Student: How does an antibody grip a surface where greasy side chains lie among charges and exposed loop backbone? That is the problem posed by this secretion system C-terminal sorting domain-containing protein from Hymenobacteraceae.

Target: MMVAYPIPFSDRTTVEFKSKKGEEYVINLYDMSGTMVKQLKSGKAKANEVVKVEVDGRGIQEGVYLARKISKSGVSSVKLLKKN

Starting antibody Fv: VH: EVQLLESGGGLVQPGGSLRLSCAASGFTLRNKSMSWVRQAPGKGLEWVSSIINNDTDIYYADSVKGRFTISRDNSKNTLYLQMNSLRAEDTAVYYCARYPAFRFGGGKGREVWGQGTTVTVSS VL: QAVLTQPASLSASPGASASLTCTLRSGISVYLNEIYWYQQKPGSPPQYLLRYLDDDYKQQGSGVPSRFSGSKDASANAGILLISGLQSEDEADYYCMIWHNNNRVFGGGTKLTVL

The predicted pose of the binder on its target:
Amino acid sequence: MMVAYPIPFSDRTTVEFKSKKGEEYVINLYDMSGTMVKQLKSGKAKANEVVKVEVDGRGIQEGVYLARKISKSGVSSVKLLKKN
Amino acid sequence: EVQLLESGGGLVQPGGSLRLSCAASGFTLRNKSMSWVRQAPGKGLEWVSSIINNDTDIYYADSVKGRFTISRDNSKNTLYLQMNSLRAEDTAVYYCARYPAFRFGGGKGREVWGQGTTVTVSS
Amino acid sequence: QAVLTQPASLSASPGASASLTCTLRSGISVYLNEIYWYQQKPGSPPQYLLRYLDDDYKQQGSGVPSRFSGSKDASANAGILLISGLQSEDEADYYCMIWHNNNRVFGGGTKLTVL
């Protein structure tokens, strides 16, 4: 459902999902410790819309991150790997 | 033992400046997400500022933007809050905190708070 | 309008349950927000209790008894902290918090009295 490319990434990566139905969503980024780093994007997707958001990797530490999409219909996630 | 210890509070006149320190022990401050939270006498908690990861994601409450600066010195394992142009409404106990941490896939979170340092802004 | 609204006080008997509400401002959906809960006793810093997004995505704070739990009331657009089997040491101020516009925002707090 939710994908990211590239993995691993250095300067940037893209997180993408296709919305099955129209609904509000947020996409949050968490570090390996589960702490929220930032909210990457929020909005209301139309049915079958492909939503993309860029993750800026400059200045974040190497390691595993989790991008999590939250909507009324559920939660989707993708692991990211920041590598220099 | 994981501890945070705030210092640098005191009495200051409006328009003045103070620099708060938060010394960390029992863990390495480098790349940990940290925040300052304040509590005015008899009032609730108010988030002030956060510094995330490598210091590139820094956030401030609207009430302090342009006047306060969060930073850290990893060699001294210490977080700072530089407070300029202080106002009476900045009077509070200031806590530093490390936000909850756990590994992905479960586990219990632990958030560490200091005991606070008191800032009084008064003529 | 405040981002998070909590009742100022609540009383409950020992052994009973207390249900503390944290209502999000109109336009901010409780479904989209992870609700954090903190306890603060007089003279002490706050203590992290738990965070709750839904039953599949939640976390108990270290050392926090299982009688503390989170939930949501969608019809009220509110997060809920449930404290069951109330004990006298549960008497405290309780705060909710969410991440909103890259800020961490606290509610005004609820003073729980156990009588």

Tutor: It must cover the nonpolar parts without stranding polar groups. Every structure and binding outcome here is computed, not measured. H: and L: mark the heavy and light chains, target residues have no prefix, and numbering is sequential along each chain.

Student: Is the variant with H:phenylalanine 102 to threonine and L:leucine 32 to glutamate worth pursuing?

Tutor: No, it is predicted to bind worse. L:Leu32 in CDR-L1 rests against Glu24, Tyr25, Val26, Ile70 and Ser71. Glutamate loses the last two and brings negative charge beside Glu24. In CDR-H3, H:Thr102 keeps the backbone hydrogen bond to Ser33 but leaves Gly34. Either edit could be responsible.

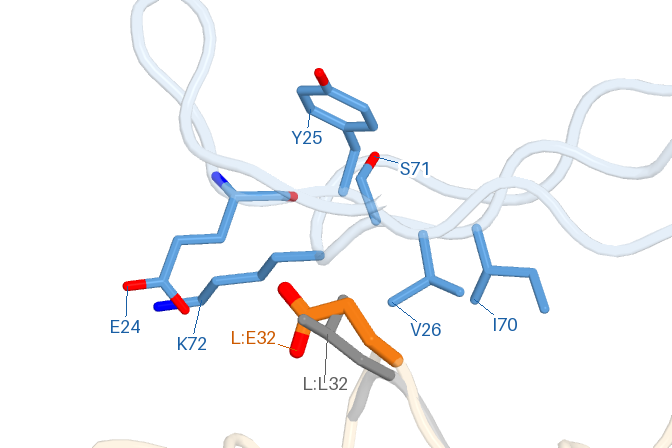
L:leucine 32 to glutamate near Glu24 and Ile70, with the old side chain gray, the new orange and target residues blue. In every panel, a dashed line is a polar contact in that particular model; the text follows the consensus of the predictions, so the two can differ.

Student: What's the outcome of H:phenylalanine 102 to tryptophan with H:phenylalanine 104 to leucine?

Tutor: No meaningful shift is predicted. H:Phe104 covers Tyr30, Asp31, Met32 and Leu66, whereas leucine reaches only Leu66. Tryptophan adds hydrogen bonding to the Gly34 backbone, so a gain may offset a loss. Neither edit is kept.

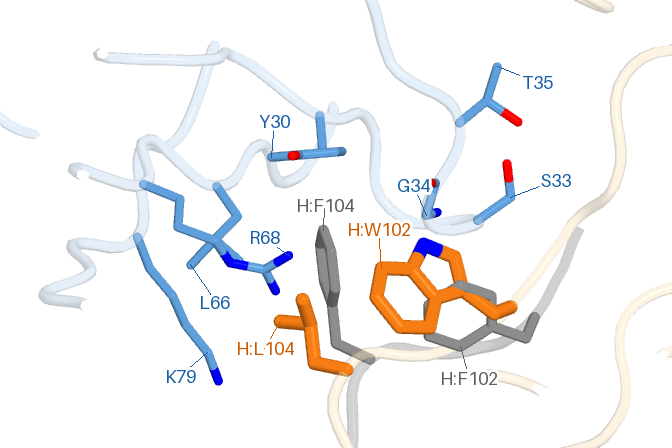
H:phenylalanine 102 to tryptophan and H:phenylalanine 104 to leucine, with Tyr30, Ser33, Gly34 and Leu66.

Student: With L:tyrosine 57 to phenylalanine, would the binder hold on more firmly?

Tutor: No, about as firmly as before in the model. Both rings lie against Arg68 and Val75, suggesting that the hydroxyl adds little at this CDR-L2 position.

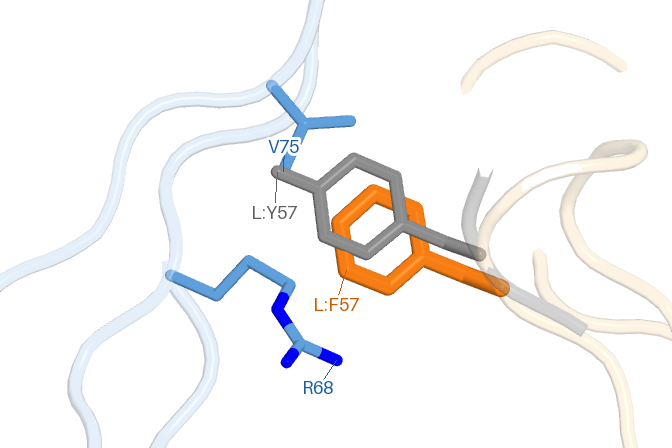
L:tyrosine 57 to phenylalanine, with Arg68 and Val75.

Student: Imagine changing only L:arginine 104 to phenylalanine. How would affinity compare?

Tutor: Predicted affinity is much lower, and no reliable binding arrangement emerges. This CDR-L3 arginine has no lasting contact with the target, so contacts don't explain the loss.

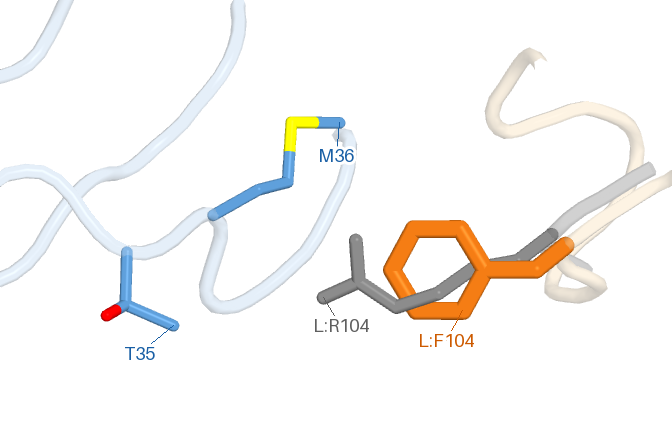
L:arginine 104 to phenylalanine, with Thr35 and Met36.

Student: Should L:leucine 53 to lysine be avoided?

Tutor: Yes, predicted binding drops sharply. L:Leu53 in CDR-L2 sits against Ile70, and with lysine the antibody cannot be placed with confidence. Burying a charge against that hydrocarbon side chain is plausibly costly.

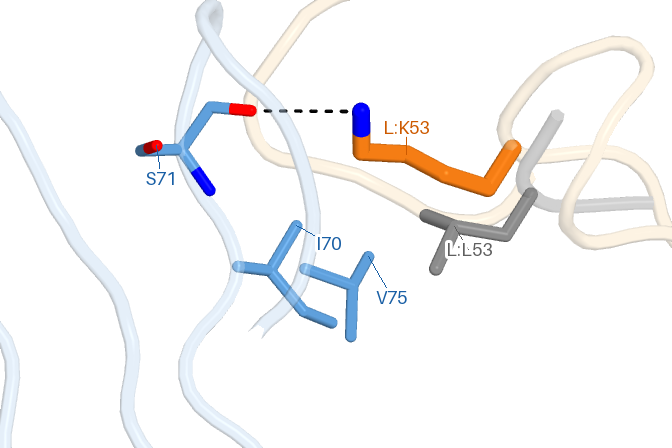
L:leucine 53 to lysine, with Ile70, Ser71 and Val75.

Student: Is H:serine 33 to leucine worth pursuing?

Tutor: No, it is predicted to bind far worse. The CDR-H1 serine only grazes Asp31 and Thr35, and leucine leaves the complex uncertain. There may be room here only for something small.

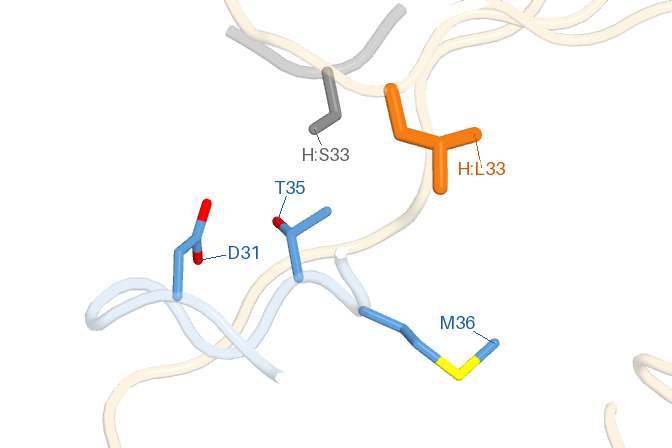
H:serine 33 to leucine, with Asp31, Thr35 and Met36.

Student: What's the outcome of L:leucine 32 to lysine?

Tutor: A reduction in predicted binding. Lysine forms a salt bridge with Glu24 and still meets Tyr25, but gives up Val26, Ile70 and Ser71. H:Thr56 also leaves Gly59. Complementary charge apparently cannot repay the lost packing.

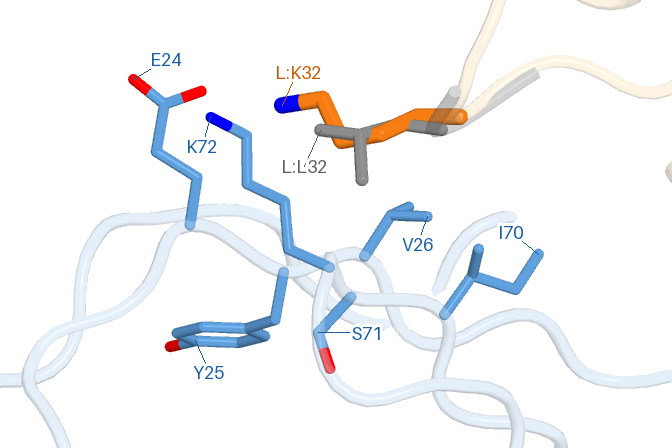
L:leucine 32 to lysine, with Glu24, Tyr25, Val26 and Ile70.

Student: Would H:asparagine 54 to tyrosine give a firmer hold?

Tutor: No, a weaker one is expected. This CDR-H2 asparagine hydrogen-bonds to the Gly59 backbone and lies against Ile60 and Gln61. Tyrosine retains only Gln61, and H:Asn31 loses its packing there. The compact amide seems to fit this target loop better than a ring.

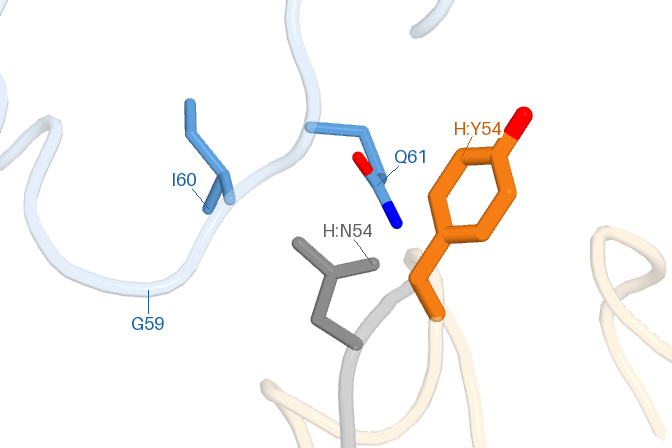
H:asparagine 54 to tyrosine, with Gly59, Ile60 and Gln61.

Student: Suppose we combine L:aspartate 54 to methionine with L:tyrosine 57 to glutamine. How would affinity compare?

Tutor: Computed affinity is roughly unchanged. Aspartate just brushes Val75, while methionine settles against Gly74 and Val75. Glutamine keeps Val75 but releases Arg68, which pairs with L:Glu34. These exchanges may cancel out.

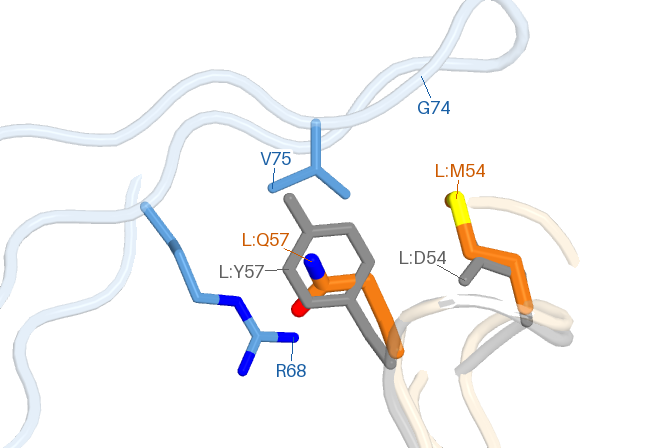
L:aspartate 54 to methionine and L:tyrosine 57 to glutamine, with Arg68, Gly74 and Val75.

Student: Should H:tyrosine 59 to leucine with L:leucine 32 to tyrosine be avoided?

Tutor: Yes, modelled binding falls steeply, with no trustworthy complex to inspect. H:Tyr59 in CDR-H2 only skims Val37 and Lys38, but might support its own loop, and a ring could crowd the patch that L:Leu32 fills. The two effects cannot be separated.

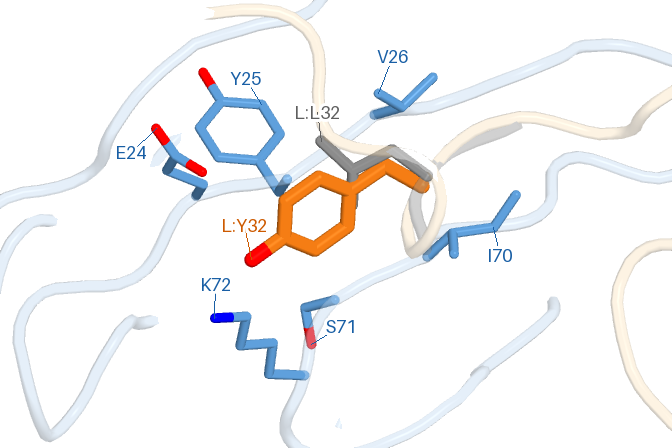
L:leucine 32 to tyrosine, with Tyr25, Val26 and Ile70.

Student: What does L:tyrosine 31 to histidine do to binding?

Tutor: Nothing meaningful, by prediction. Either ring leans on Lys72, so this CDR-L1 position seems to tolerate a smaller one. The starting antibody remains the best design so far.

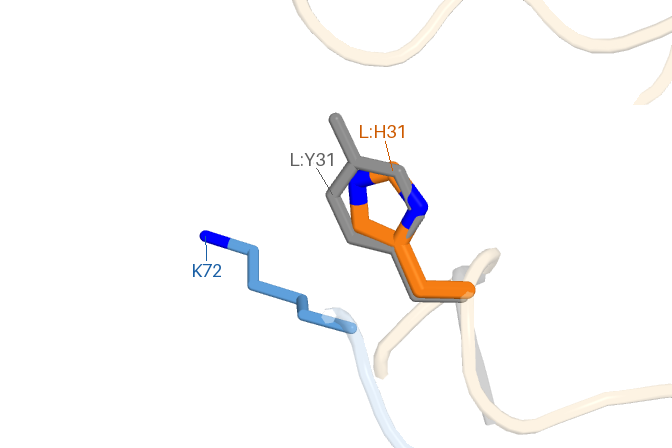
L:tyrosine 31 to histidine, with Lys72.

Student: With H:asparagine 31 to glycine and H:phenylalanine 102 to valine, would it hold more firmly?

Tutor: Yes, far more firmly in the prediction, and both edits carry forward. Yet both positions lose contacts. Glycine gives up the hydrogen bond to Gln61 and scarcely reaches it, while valine only grazes Ser33, where phenylalanine has a backbone bond and packing against Gly34.

The gains lie elsewhere: H:Asn53 meets Ile60 and bonds to the Gln61 backbone, and the L:Asn101 backbone bonds to Gln39. Smaller residues may let neighbouring loops settle closer, though neither edit can take the credit alone.

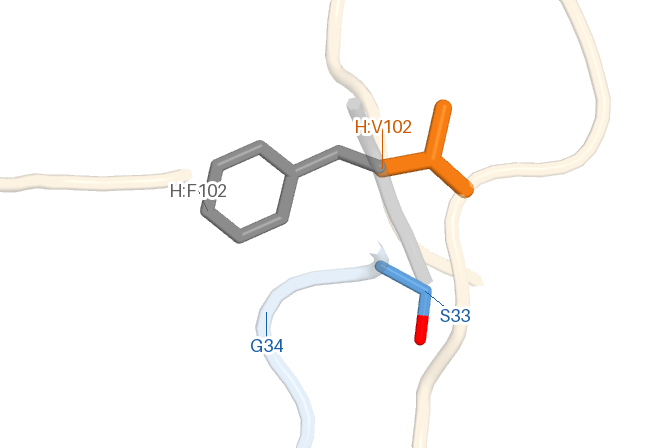
H:phenylalanine 102 to valine, with Ser33 and Gly34.

Student: Imagine that design differing only by L:tyrosine 57 to aspartate. How would affinity compare?

Tutor: Predicted affinity is higher, making this the best design so far. Packing against Arg68 and Val75 gives way to a salt bridge with Arg68. Since the phenylalanine and glutamine variants change little, negative charge is the likely advantage.

CDR-H3 also gains contacts with Met36, Gly34 and the Ser33 backbone, although H:Pro100 and L:Arg51 lose their hydrogen bonds to Thr35 and Gly34, respectively.

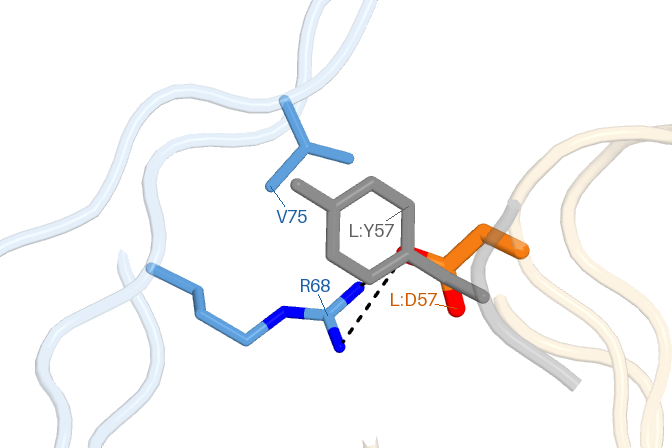
L:tyrosine 57 to aspartate, with Arg68 and Val75.

Student: Should H:phenylalanine 104 to glutamate be avoided?

Tutor: Yes, predicted binding drops. In the best design so far, the ring spans Tyr30, Gly34, Leu66 and Arg68. Glutamate finds no stable partner, not even Arg68, and H:Tyr99 and H:Val102 lose packing too. A carboxylate probably prefers water to this largely nonpolar patch.

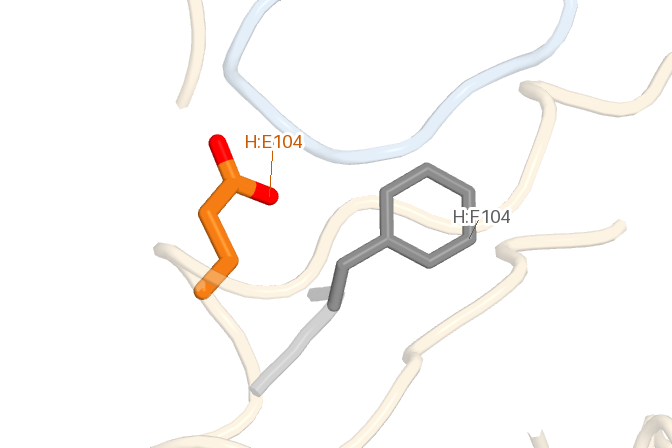
H:phenylalanine 104 to glutamate, with the old binder laid onto the new pose and no target residue near enough to draw.

Student: Is H:phenylalanine 104 to arginine worth pursuing?

Tutor: No, it is expected to bind worse. Arginine holds none of the ring's contacts, and neighbouring H:Arg103 loses its backbone bond to Ser33. With both charges unfavourable and leucine tolerated in the earlier pair, hydrophobic character seems to be what matters.

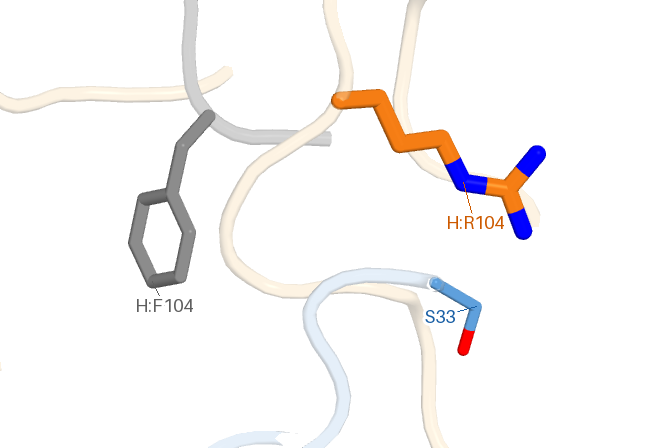
H:phenylalanine 104 to arginine, with Ser33 drawn and the old binder overlaid on the new pose.

Student: What's the outcome of H:phenylalanine 104 to glutamate together with L:leucine 32 to methionine?

Tutor: A large predicted reduction. Glutamate again abandons the ring's patch. Methionine keeps Glu24, Tyr25 and Ser71 but trades Val26 for Ile70, while H:Asn53 loses hydrogen bonds to Gln61 and Tyr65. The drop exceeds that with glutamate alone, hinting that flexible methionine replaces branched leucine poorly, at least in this combination.

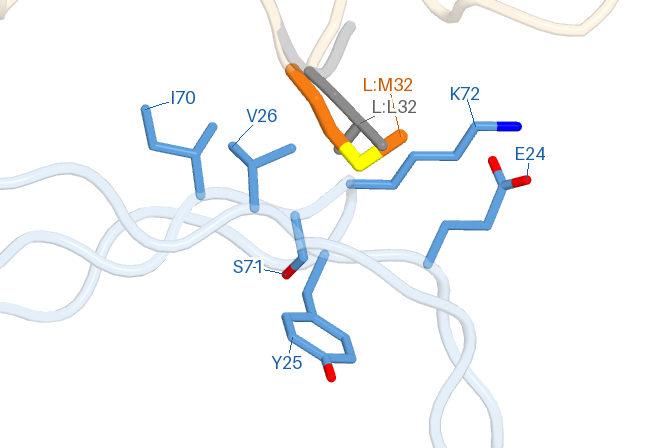
L:leucine 32 to methionine, with Glu24, Tyr25, Val26 and Ile70.

Student: Would H:tyrosine 99 to phenylalanine with L:asparagine 101 to methionine tighten the hold?

Tutor: No, the modelled hold is far weaker. H:Tyr99 lies against Thr35 and Met36, and the L:Asn101 backbone bonds to Gln39. Neither replacement stays in touch with the target. CDR-H3 gains contacts at Gly34 and Tyr30 but loses its backbone bonds to Ser33, and L:Trp99 loses its bond to Gln39. Either original side chain may help position its loop.

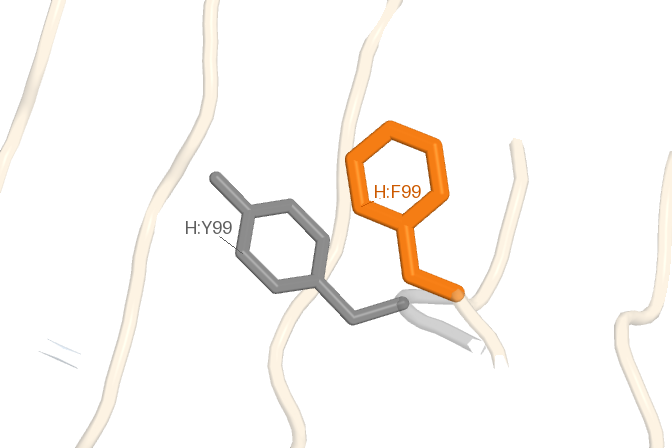
H:tyrosine 99 to phenylalanine, with the old binder overlaid on the new pose and no target residue within drawing range.

Student: Which design comes out best overall?

Tutor: The one carrying H:asparagine 31 to glycine, H:phenylalanine 102 to valine and L:tyrosine 57 to aspartate. It is predicted to bind far better than the start, with a confidently modelled interface.

Final design: VH: EVQLLESGGGLVQPGGSLRLSCAASGFTLRGKSMSWVRQAPGKGLEWVSSIINNDTDIYYADSVKGRFTISRDNSKNTLYLQMNSLRAEDTAVYYCARYPAVRFGGGKGREVWGQGTTVTVSS VL: QAVLTQPASLSASPGASASLTCTLRSGISVYLNEIYWYQQKPGSPPQYLLRYLDDDDKQQGSGVPSRFSGSKDASANAGILLISGLQSEDEADYYCMIWHNNNRVFGGGTKLTVL

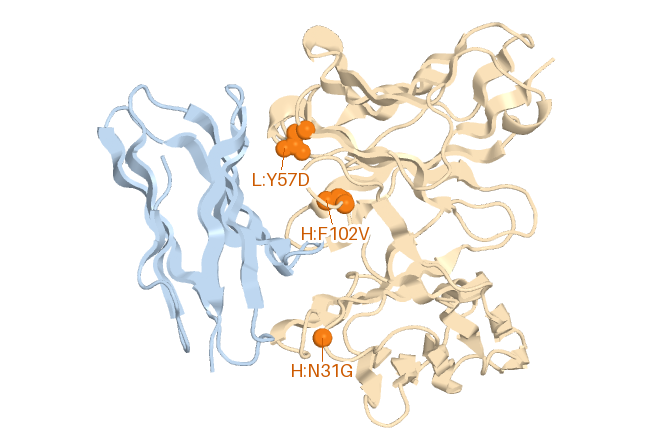
The whole final complex, with the target pale blue, the binder pale orange and side chains that differ from the start as orange spheres.

Student: So what does this target want from a binder?

Tutor: The predictions favor hydrophobic side chains on its strands: H:Phe104 over Tyr30 and Leu66, L:Leu32 at Tyr25 and Val26, and L:Leu53 on Ile70, with H:Tyr99 and L:Trp99 around Met36. They favor acids facing its basic residues, L:Asp57 at Arg68 and H:Asp57 at Lys38, although the latter is never varied.

Hydrogen bonds complete the modelled grip: H:Asn53 and H:Asn54 at the backbone of Gln61 and Gly59, the CDR-H3 backbone at Ser33, and CDR-L3 at Gln39. The small H:Gly31 and H:Val102 are favored as a pair.

The predictions argue against charges in place of H:Phe104, L:Leu32 or L:Leu53, and against bulk at H:Ser33 or H:Asn54. They also discourage replacing H:Tyr99 and L:Asn101 together, or assuming that a residue like L:Arg104 is free to change because it lacks a target contact.